The target is a putative toxin-antitoxin system toxin component of the PIN family, from Chloroflexota.

Target sequence: MTEPAVTPIAVFDTNALLPLLVGATRRAQTLRRLWRARRFELCITPQSLVEVERVLTYPKVRRNFHLTDADADEAVETLKGRSRVLPGLYEGVTAIQDDVSDNVFLAAALEAGADYLVTQDPHLQSLKYYHGTQIISLTQFTRLFVPE

Starting nanobody sequence, numbered sequentially along the chain: DVQLVESGGGLVQPGGSLRLSCAASGFTISSYWMGWFRQAPGKEREFIGAIVGIAGFTYYAISERGRFTISRDNSKNTLYLQMNSLRPEDTAVYYCAAKDPDDKGNFTPNTADYWGQGTLVTVSS

A model of the two together, with the target as the first chain:
């Protein structure tokens, strides 16, 4: 696999975003390095920002990711400095019938002209493709940048 | 009990600046999505930008080119819009709005829970 010729634009849903920010796996660390090196442009929704801010205060999340207050603050500040916030203002996106909140990620992808929507949600993954955006898992996204 | 009151509008020459204020009462602004909208004559009300979350994440309409800055002062429960490099096209009634973060969806005129009465900004020679 060769590197993309142009810096890819990726929208992350909330569940893909948390491992990127604070995950300890080699995959998470690799993606974080690539993100900080601007090897892809991270786009997120305001809903995801608010939810991540909330989730990072949860005692279970703090224990599972071994986070201090300083770690959580740093994750939020990095997100503020290294992401593009896209409100998903395209009305009428109705590709996911049973969850309106999932349609906001598709709308954000249209707004960004995104190459990828990175999601852990099987409903979104089942679309596979939406108006020029590939809908892929976090694992699949990582593979774009690393040899098999 | 909820009230939003905008102020700071007026007549300004092209290239000038204005700072709009929105004083909130009846709720804590840091607990809501707070935003600015505007409505030019004969146009629909359009989103300018918002500030959300405890940490205060700002974001702006895609068409916005960095001339406007949203901030808030939680101790005064007040939202601000700093507008620079004003153009005649910026002439509009400017509204602040609040959206309950527990109501899913984007911040649009249809999802806003509370509105101010608006303040008129006129950009003219």
């Amino acid at each position: 696999m060769t590197e993309p010729a142009v810096t890819p634009i990726a929208v992350f849903d909330t569940n893909a975003l948390l491992p990127l920010l604070v995950g300890a796996t080699r995959r998470a660390q690799t993606l974080r390095r690539l993100w900080r090196a601007r090897r892809f442009e991270l786009c997120i929704t305001p809903q995801s920002l608010v939810e991540v801010e909330r989730v990072l205060t949860y005692p279970k999340v703090r224990r599972n990711f071994h986070l201090t207050d300083a770690d959580a603050d740093e994750a939020v500040e990095t997100l503020k400095g290294r992401s593009r916030v896209l409100p998903g203002l395209y009305e009428g996106v109705t590709a996911i019938q049973d969850d309106v909140s999932d349609n906001v990620f598709l709308a954000a992808a249209l707004e960004a002209g995104a190459d990828y929507l990175v999601t852990q949600d099987p409903h979104l993954q089942s679309l596979k493709y939406y108006h020029g955006t590939q809908i892929i898992s976090l694992t699949q996204f990582t593979r774009l940048f690393v040899p098999e | 009990d909820v009230q939003l009151v905008e102020s700071g509008g007026g007549l300004v020459q092209p290239g000038g600046s204005l700072r709009l204020s929105c004083a909130a009462s009846g709720f804590t602004i840091s607990s809501y999505w707070m935003g600015w909208f505007r409505q030019a004559p004969g146009k629909e009300r359009e989103f300018i930008g918002a500030i959300v979350g405890i940490a205060g994440f700002t974001y702006y309409a895609i068409s916005e080119r960095g001339r406007f800055t949203i901030s808030r002062d939680n101790s005064k429960n007040t939202l601000y819009l700093q507008m620079n490099s004003l153009r005649p096209e910026d002439t509009a009634v400017y509204y602040c709005a609040a959206k309950d973060p527990d109501d899913k969806g984007n911040f649009t005129p249809n999802t806003a829970d509370y509105w101010g009465q608006g303040t008129l900004v006129t950009v003219s020679s």

All structures and binding effects described here come from prediction rather than measurement.

Trial 1 mutates the binder from W to R at position 33, in CDR1, and modeling suggests much looser binding than for the starting design. The tryptophan rests against target P46, Q47 and V50, whereas the arginine variant has no reliable pose. A flexible, charged side chain probably substitutes poorly for a broad ring on this largely nonpolar patch. The starting design remains the parent, meaning the best design so far.

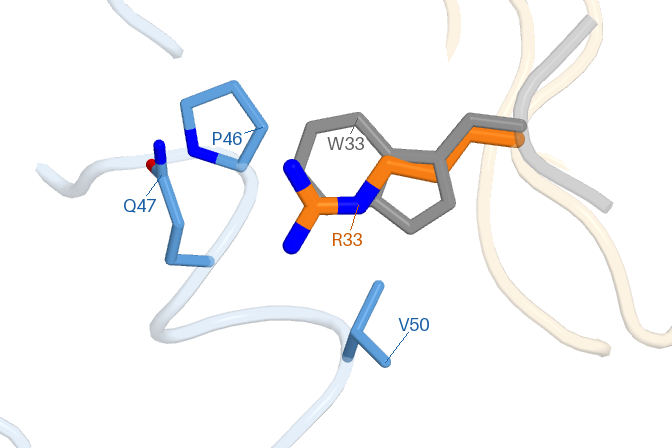
W to R at binder position 33, with the old side chain in gray, the new one in orange and target P46, Q47 and V50 in blue. Only one of the repeated predictions is pictured each time, with dashes for its possible hydrogen bonds; a bond that most other predictions lack is treated as absent in the text.

In trial 2, the sequence containing F to M at position 57 (CDR2) and T to H at position 108 (CDR3) is predicted to bind far more loosely than the parent. Binder F57 lies against target L49, V76 and K80, while binder T108 only grazes target L89. The variant cannot be placed with confidence. Loss of the ring is a plausible cause, but the two mutations are not separated.

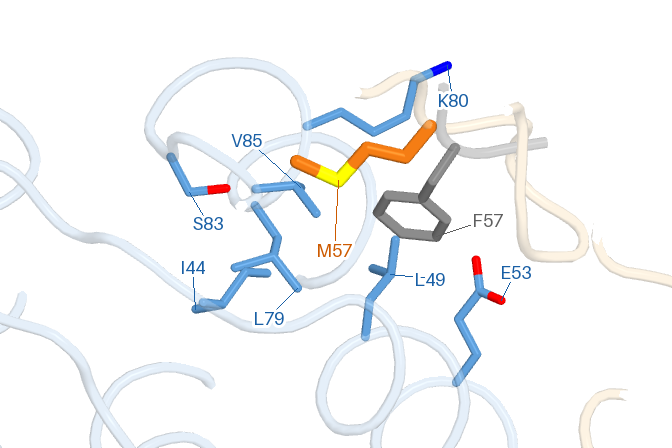
F to M at binder position 57, near target L49, E53, L79 and K80.

Trial 3 checks W to L at position 33 in silico, and it looks like a downgrade. Leucine only brushes target P46, apparently too small to cover the tryptophan's patch. Binder P101 and K104 gain contacts with target V50 and S101, respectively, but binder V52 loses its packing against target V50, and binder N106 loses its hydrogen bond to target Q47.

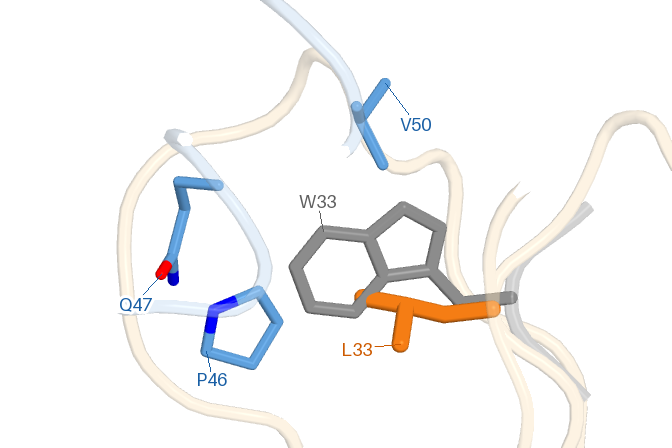
W to L at binder position 33, beside target P46, Q47 and V50.

Trial 4 combines A to L at position 55 with F to E at position 57, both in CDR2, and modeling suggests greatly weakened binding. In the parent, the backbone of binder A55 hydrogen-bonds to target E53 and K80. The variant finds no dependable pose. Leucine could crowd those bonds, or glutamate could bring charge against target L49 and V76.

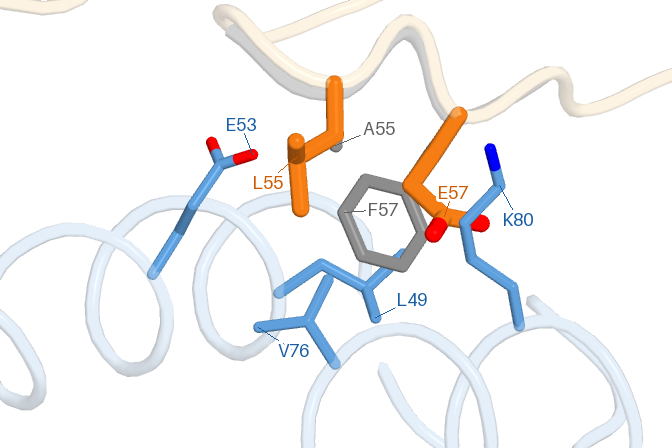
A to L at binder position 55 and F to E at position 57, overlaid on the parent's pose with target L49, E53, V76 and K80.

In trial 5, the sequence carrying Y to F at position 59, in CDR2, is predicted to bind about as tightly as the parent. Both rings sit against target P46, V85 and P87, although binder N106 loses its packing against target L89. The hydroxyl seems dispensable in this background, and the mutation is not kept.

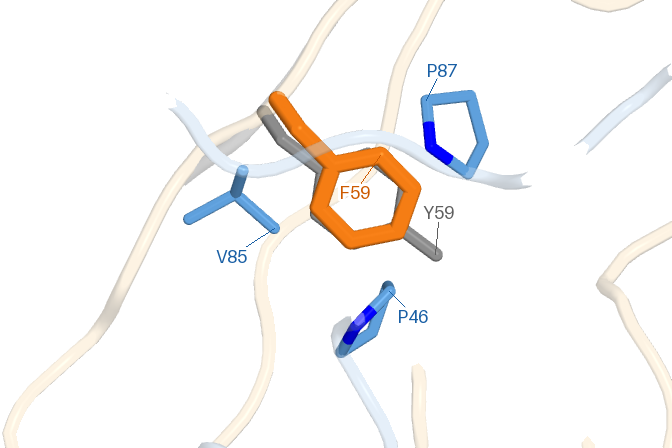
Y to F at binder position 59, with target P46, V85 and P87.

Trial 6 tests G to K at position 53, in CDR2, and computation indicates a large downgrade. The glycine lightly touches target V50 and E53, and with lysine no convincing complex emerges. There may be no room for a side chain, even one whose charge complements target E53.

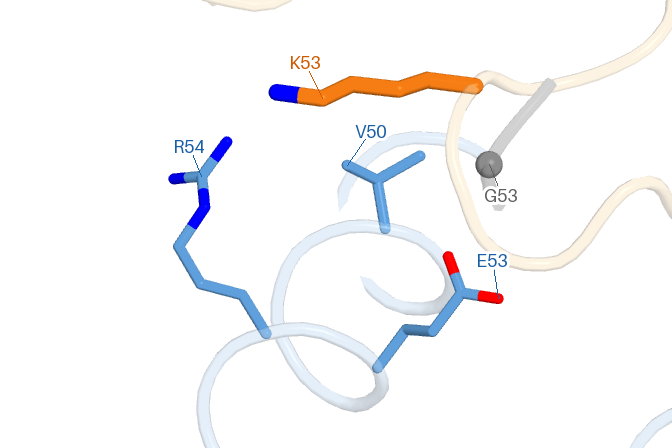
G to K at binder position 53, overlaid on the parent's pose with target V50, E53 and R54.

For trial 7, modeling suggests that Y to L at position 59 sharply loosens binding. The tyrosine's contacts with target P46, V85 and P87 give way to an uncertain pose. Hydrophobicity alone appears insufficient, perhaps because a flat aromatic face fits against prolines better than a branched chain does.

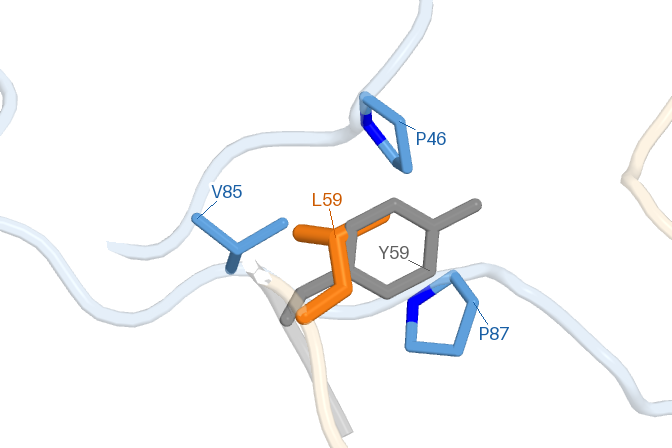
Y to L at binder position 59, overlaid on the parent's pose with target P46, V85 and P87.

In trial 8, the sequence with Y to N at position 59 is expected to bind much more loosely. Its position on the target is unresolved. Small, polar asparagine presumably cannot replace the ring against target P46, V85 and P87.

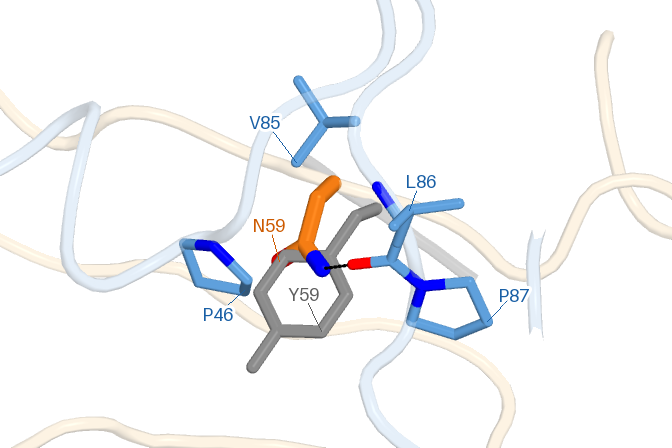
Y to N at binder position 59, near target P46, V85, L86 and P87.

Trial 9 checks W to L at position 33 together with F to H at position 57, and in silico the pair is a severe downgrade. The rings facing target P46 and V50 and target L49 and V76 are both replaced, and no trustworthy pose results. The drop exceeds that for binder L33 alone, suggesting that the more polar histidine adds to the damage.

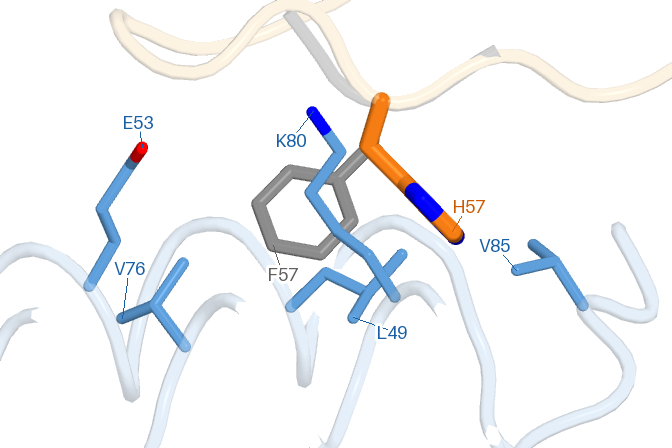
F to H at binder position 57, overlaid on the parent's pose near target L49, V76 and K80.

Modeling in trial 10 suggests that F to D at position 57 greatly loosens binding. The variant has no well-defined binding mode. A short carboxylate is probably a poor partner for target L49 and V76, and any attraction to target K80 seems not to compensate.

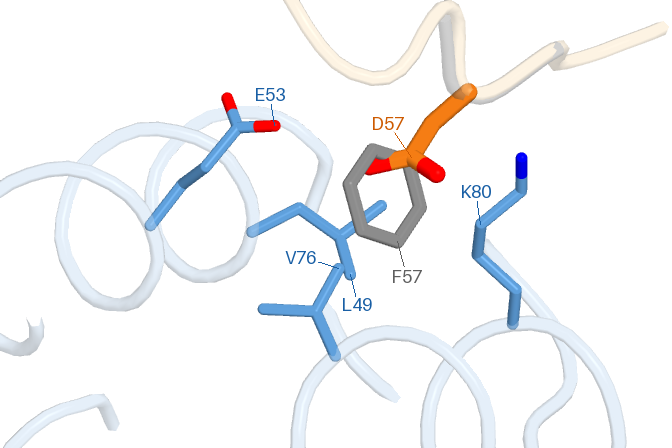
F to D at binder position 57, overlaid on the parent's pose with target L49, E53, V76 and K80.

In trial 11, the sequence containing G to N at position 53 is predicted to bind far more weakly. Glycine makes only glancing contact with target V50 and E53, yet its replacement leaves the pose uncertain. Since lysine behaves similarly, the loop may need glycine's small size or unusual backbone freedom.

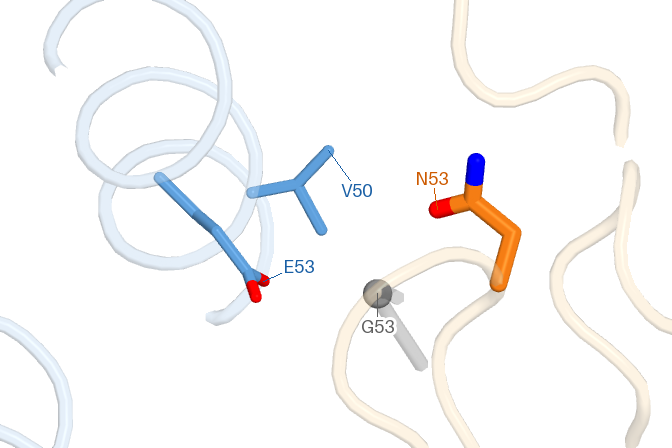
G to N at binder position 53, beside target V50 and E53.

Trial 12 pairs W to H at position 33 with F to Y at position 57, and the computed result is a large downgrade. Neither ring's original packing can be confirmed, as the binder is not reliably placed. Both sites stay aromatic but become more polar, and this trial alone cannot assign the loss to either.

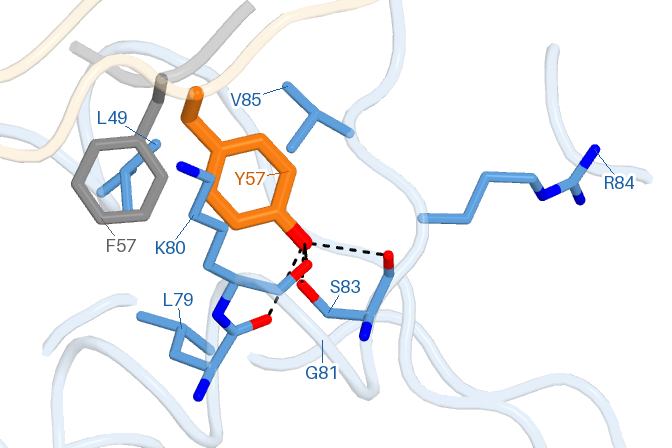
F to Y at binder position 57, near target L49, L79, K80 and V85.

In trial 13, modeling suggests that F to Y at position 57 alone loosens binding drastically. Again there is no credible pose, so this mutation could account for the result of trial 12. The site formed by target L49, V76 and K80 may lack space or a hydrogen-bond partner for the added hydroxyl.

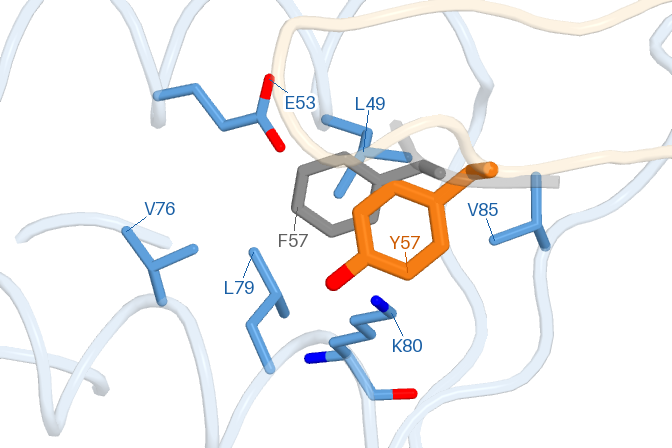
F to Y at binder position 57, with target L49, E53, V76 and K80.

In trial 14, the sequence carrying W to Y at position 33 binds with roughly unchanged predicted strength. Tyrosine still lies against target P46 and V50, while packing against target Q47 disappears, as does binder N106's hydrogen bond to it. An aromatic face over the proline and valine seems to matter more than those lost contacts. The parent is retained.

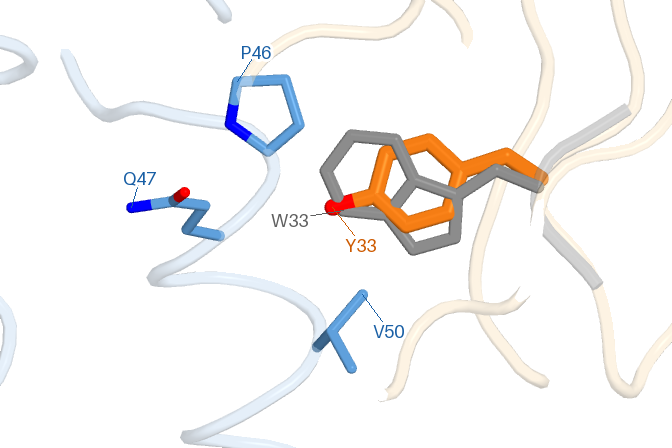
W to Y at binder position 33, with target P46, Q47 and V50.

Trial 15 checks W to Y at position 33 plus Y to F at position 59 in silico, and the combination looks like a downgrade. Both rings keep their nonpolar contacts, and binder Y33 adds a hydrogen bond to the backbone of target Q47. However, binder N106 loses its bond to that residue, and binder framework residue I62 no longer rests against target E111. Two individually neutral mutations are costly together, possibly through a small shift in how the binder sits.

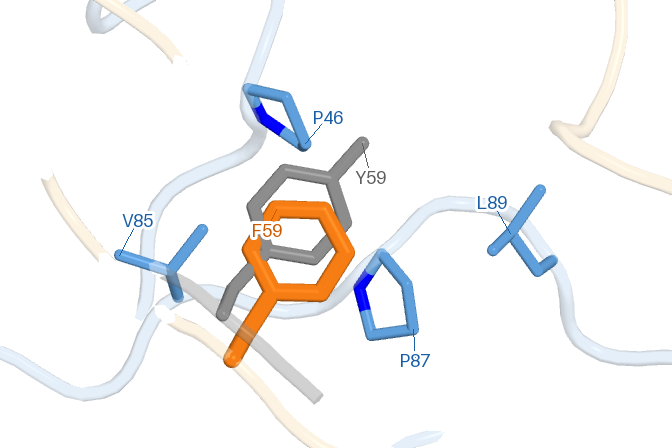
Y to F at binder position 59, beside target P46, V85, P87 and L89.

Trial 16 introduces W to F at position 33 and P to T at position 101 (CDR3), and the modeled complex suggests tighter binding. Phenylalanine preserves the packing against target P46 and V50. Where binder P101 has no stable contact, threonine meets target V50 and hydrogen-bonds to target R54. Binder framework residues F47 and I62 also gain contact with target P87, while binder N106 loses its bond to target Q47 and its packing against target L89. The new contacts may explain the gain, but neither mutation is tested alone. The double mutant becomes the parent.

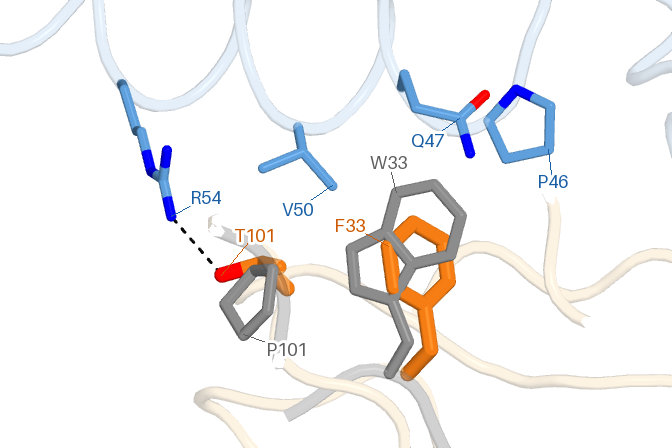
W to F at binder position 33 and P to T at position 101, with target P46, Q47, V50 and R54.

In trial 17, the sequence containing I to N at position 54, in CDR2, is predicted to bind about as tightly as the new parent. Packing against target E53 is lost, but the backbone hydrogen bond to it persists, suggesting that the main chain matters most here. Isoleucine stays.

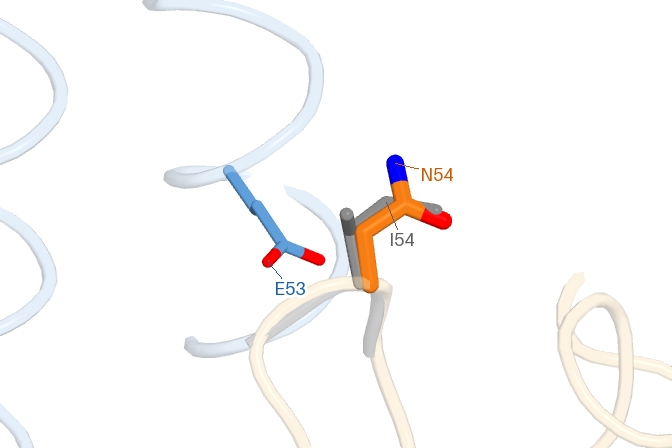
I to N at binder position 54, beside target E53.

Trial 18 checks N to A at position 106, in CDR3, and in silico it looks like an upgrade. Asparagine lies against target G88 and hydrogen-bonds to its backbone, whereas alanine only skims target Q47, P87, G88, L89 and V104. Binder I62 also loses its packing against target P87. These contacts do not explain the gain, although alanine may avoid the cost of partly burying a polar amide. The mutation is kept.

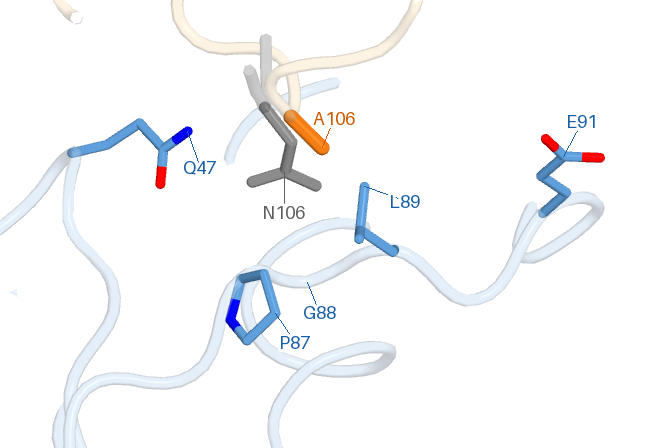
N to A at binder position 106, near target Q47, P87, G88 and L89.

The best design overall carries W to F at position 33, P to T at position 101 and N to A at position 106. Its interface is modeled with confidence, and its predicted binding is far better than that of the starting design.

Final sequence: DVQLVESGGGLVQPGGSLRLSCAASGFTISSYFMGWFRQAPGKEREFIGAIVGIAGFTYYAISERGRFTISRDNSKNTLYLQMNSLRPEDTAVYYCAAKDTDDKGAFTPNTADYWGQGTLVTVSS

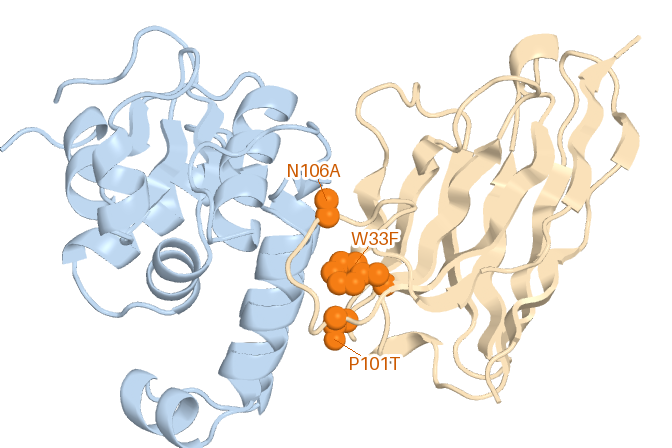
The whole final complex, with the target in pale blue, the binder in pale orange and side chains that differ from the start as orange spheres.

Against this target, the predictions favor three aromatic anchors on the binder. Position 33 covers target P46, Q47 and V50 and accommodates tryptophan, tyrosine or, as in the best design, phenylalanine. Position 57 favors phenylalanine specifically, against target L49, V76, L79 and K80. Position 59 suits tyrosine against target P46, V85 and P87, with phenylalanine tolerated alongside binder W33 but not Y33.

Around these anchors, the favored binder keeps G53, while its backbone at positions 54 to 56 hydrogen-bonds to target E53 and K80, and at position 105 to target Q47. It pairs F33 with T101, which contacts target V50, and has a small alanine at position 106. The predictions disfavor nonaromatic or charged replacements for the anchors, an added hydroxyl at position 57 and added bulk at position 53, and they caution against assuming that separately tolerated mutations can be combined.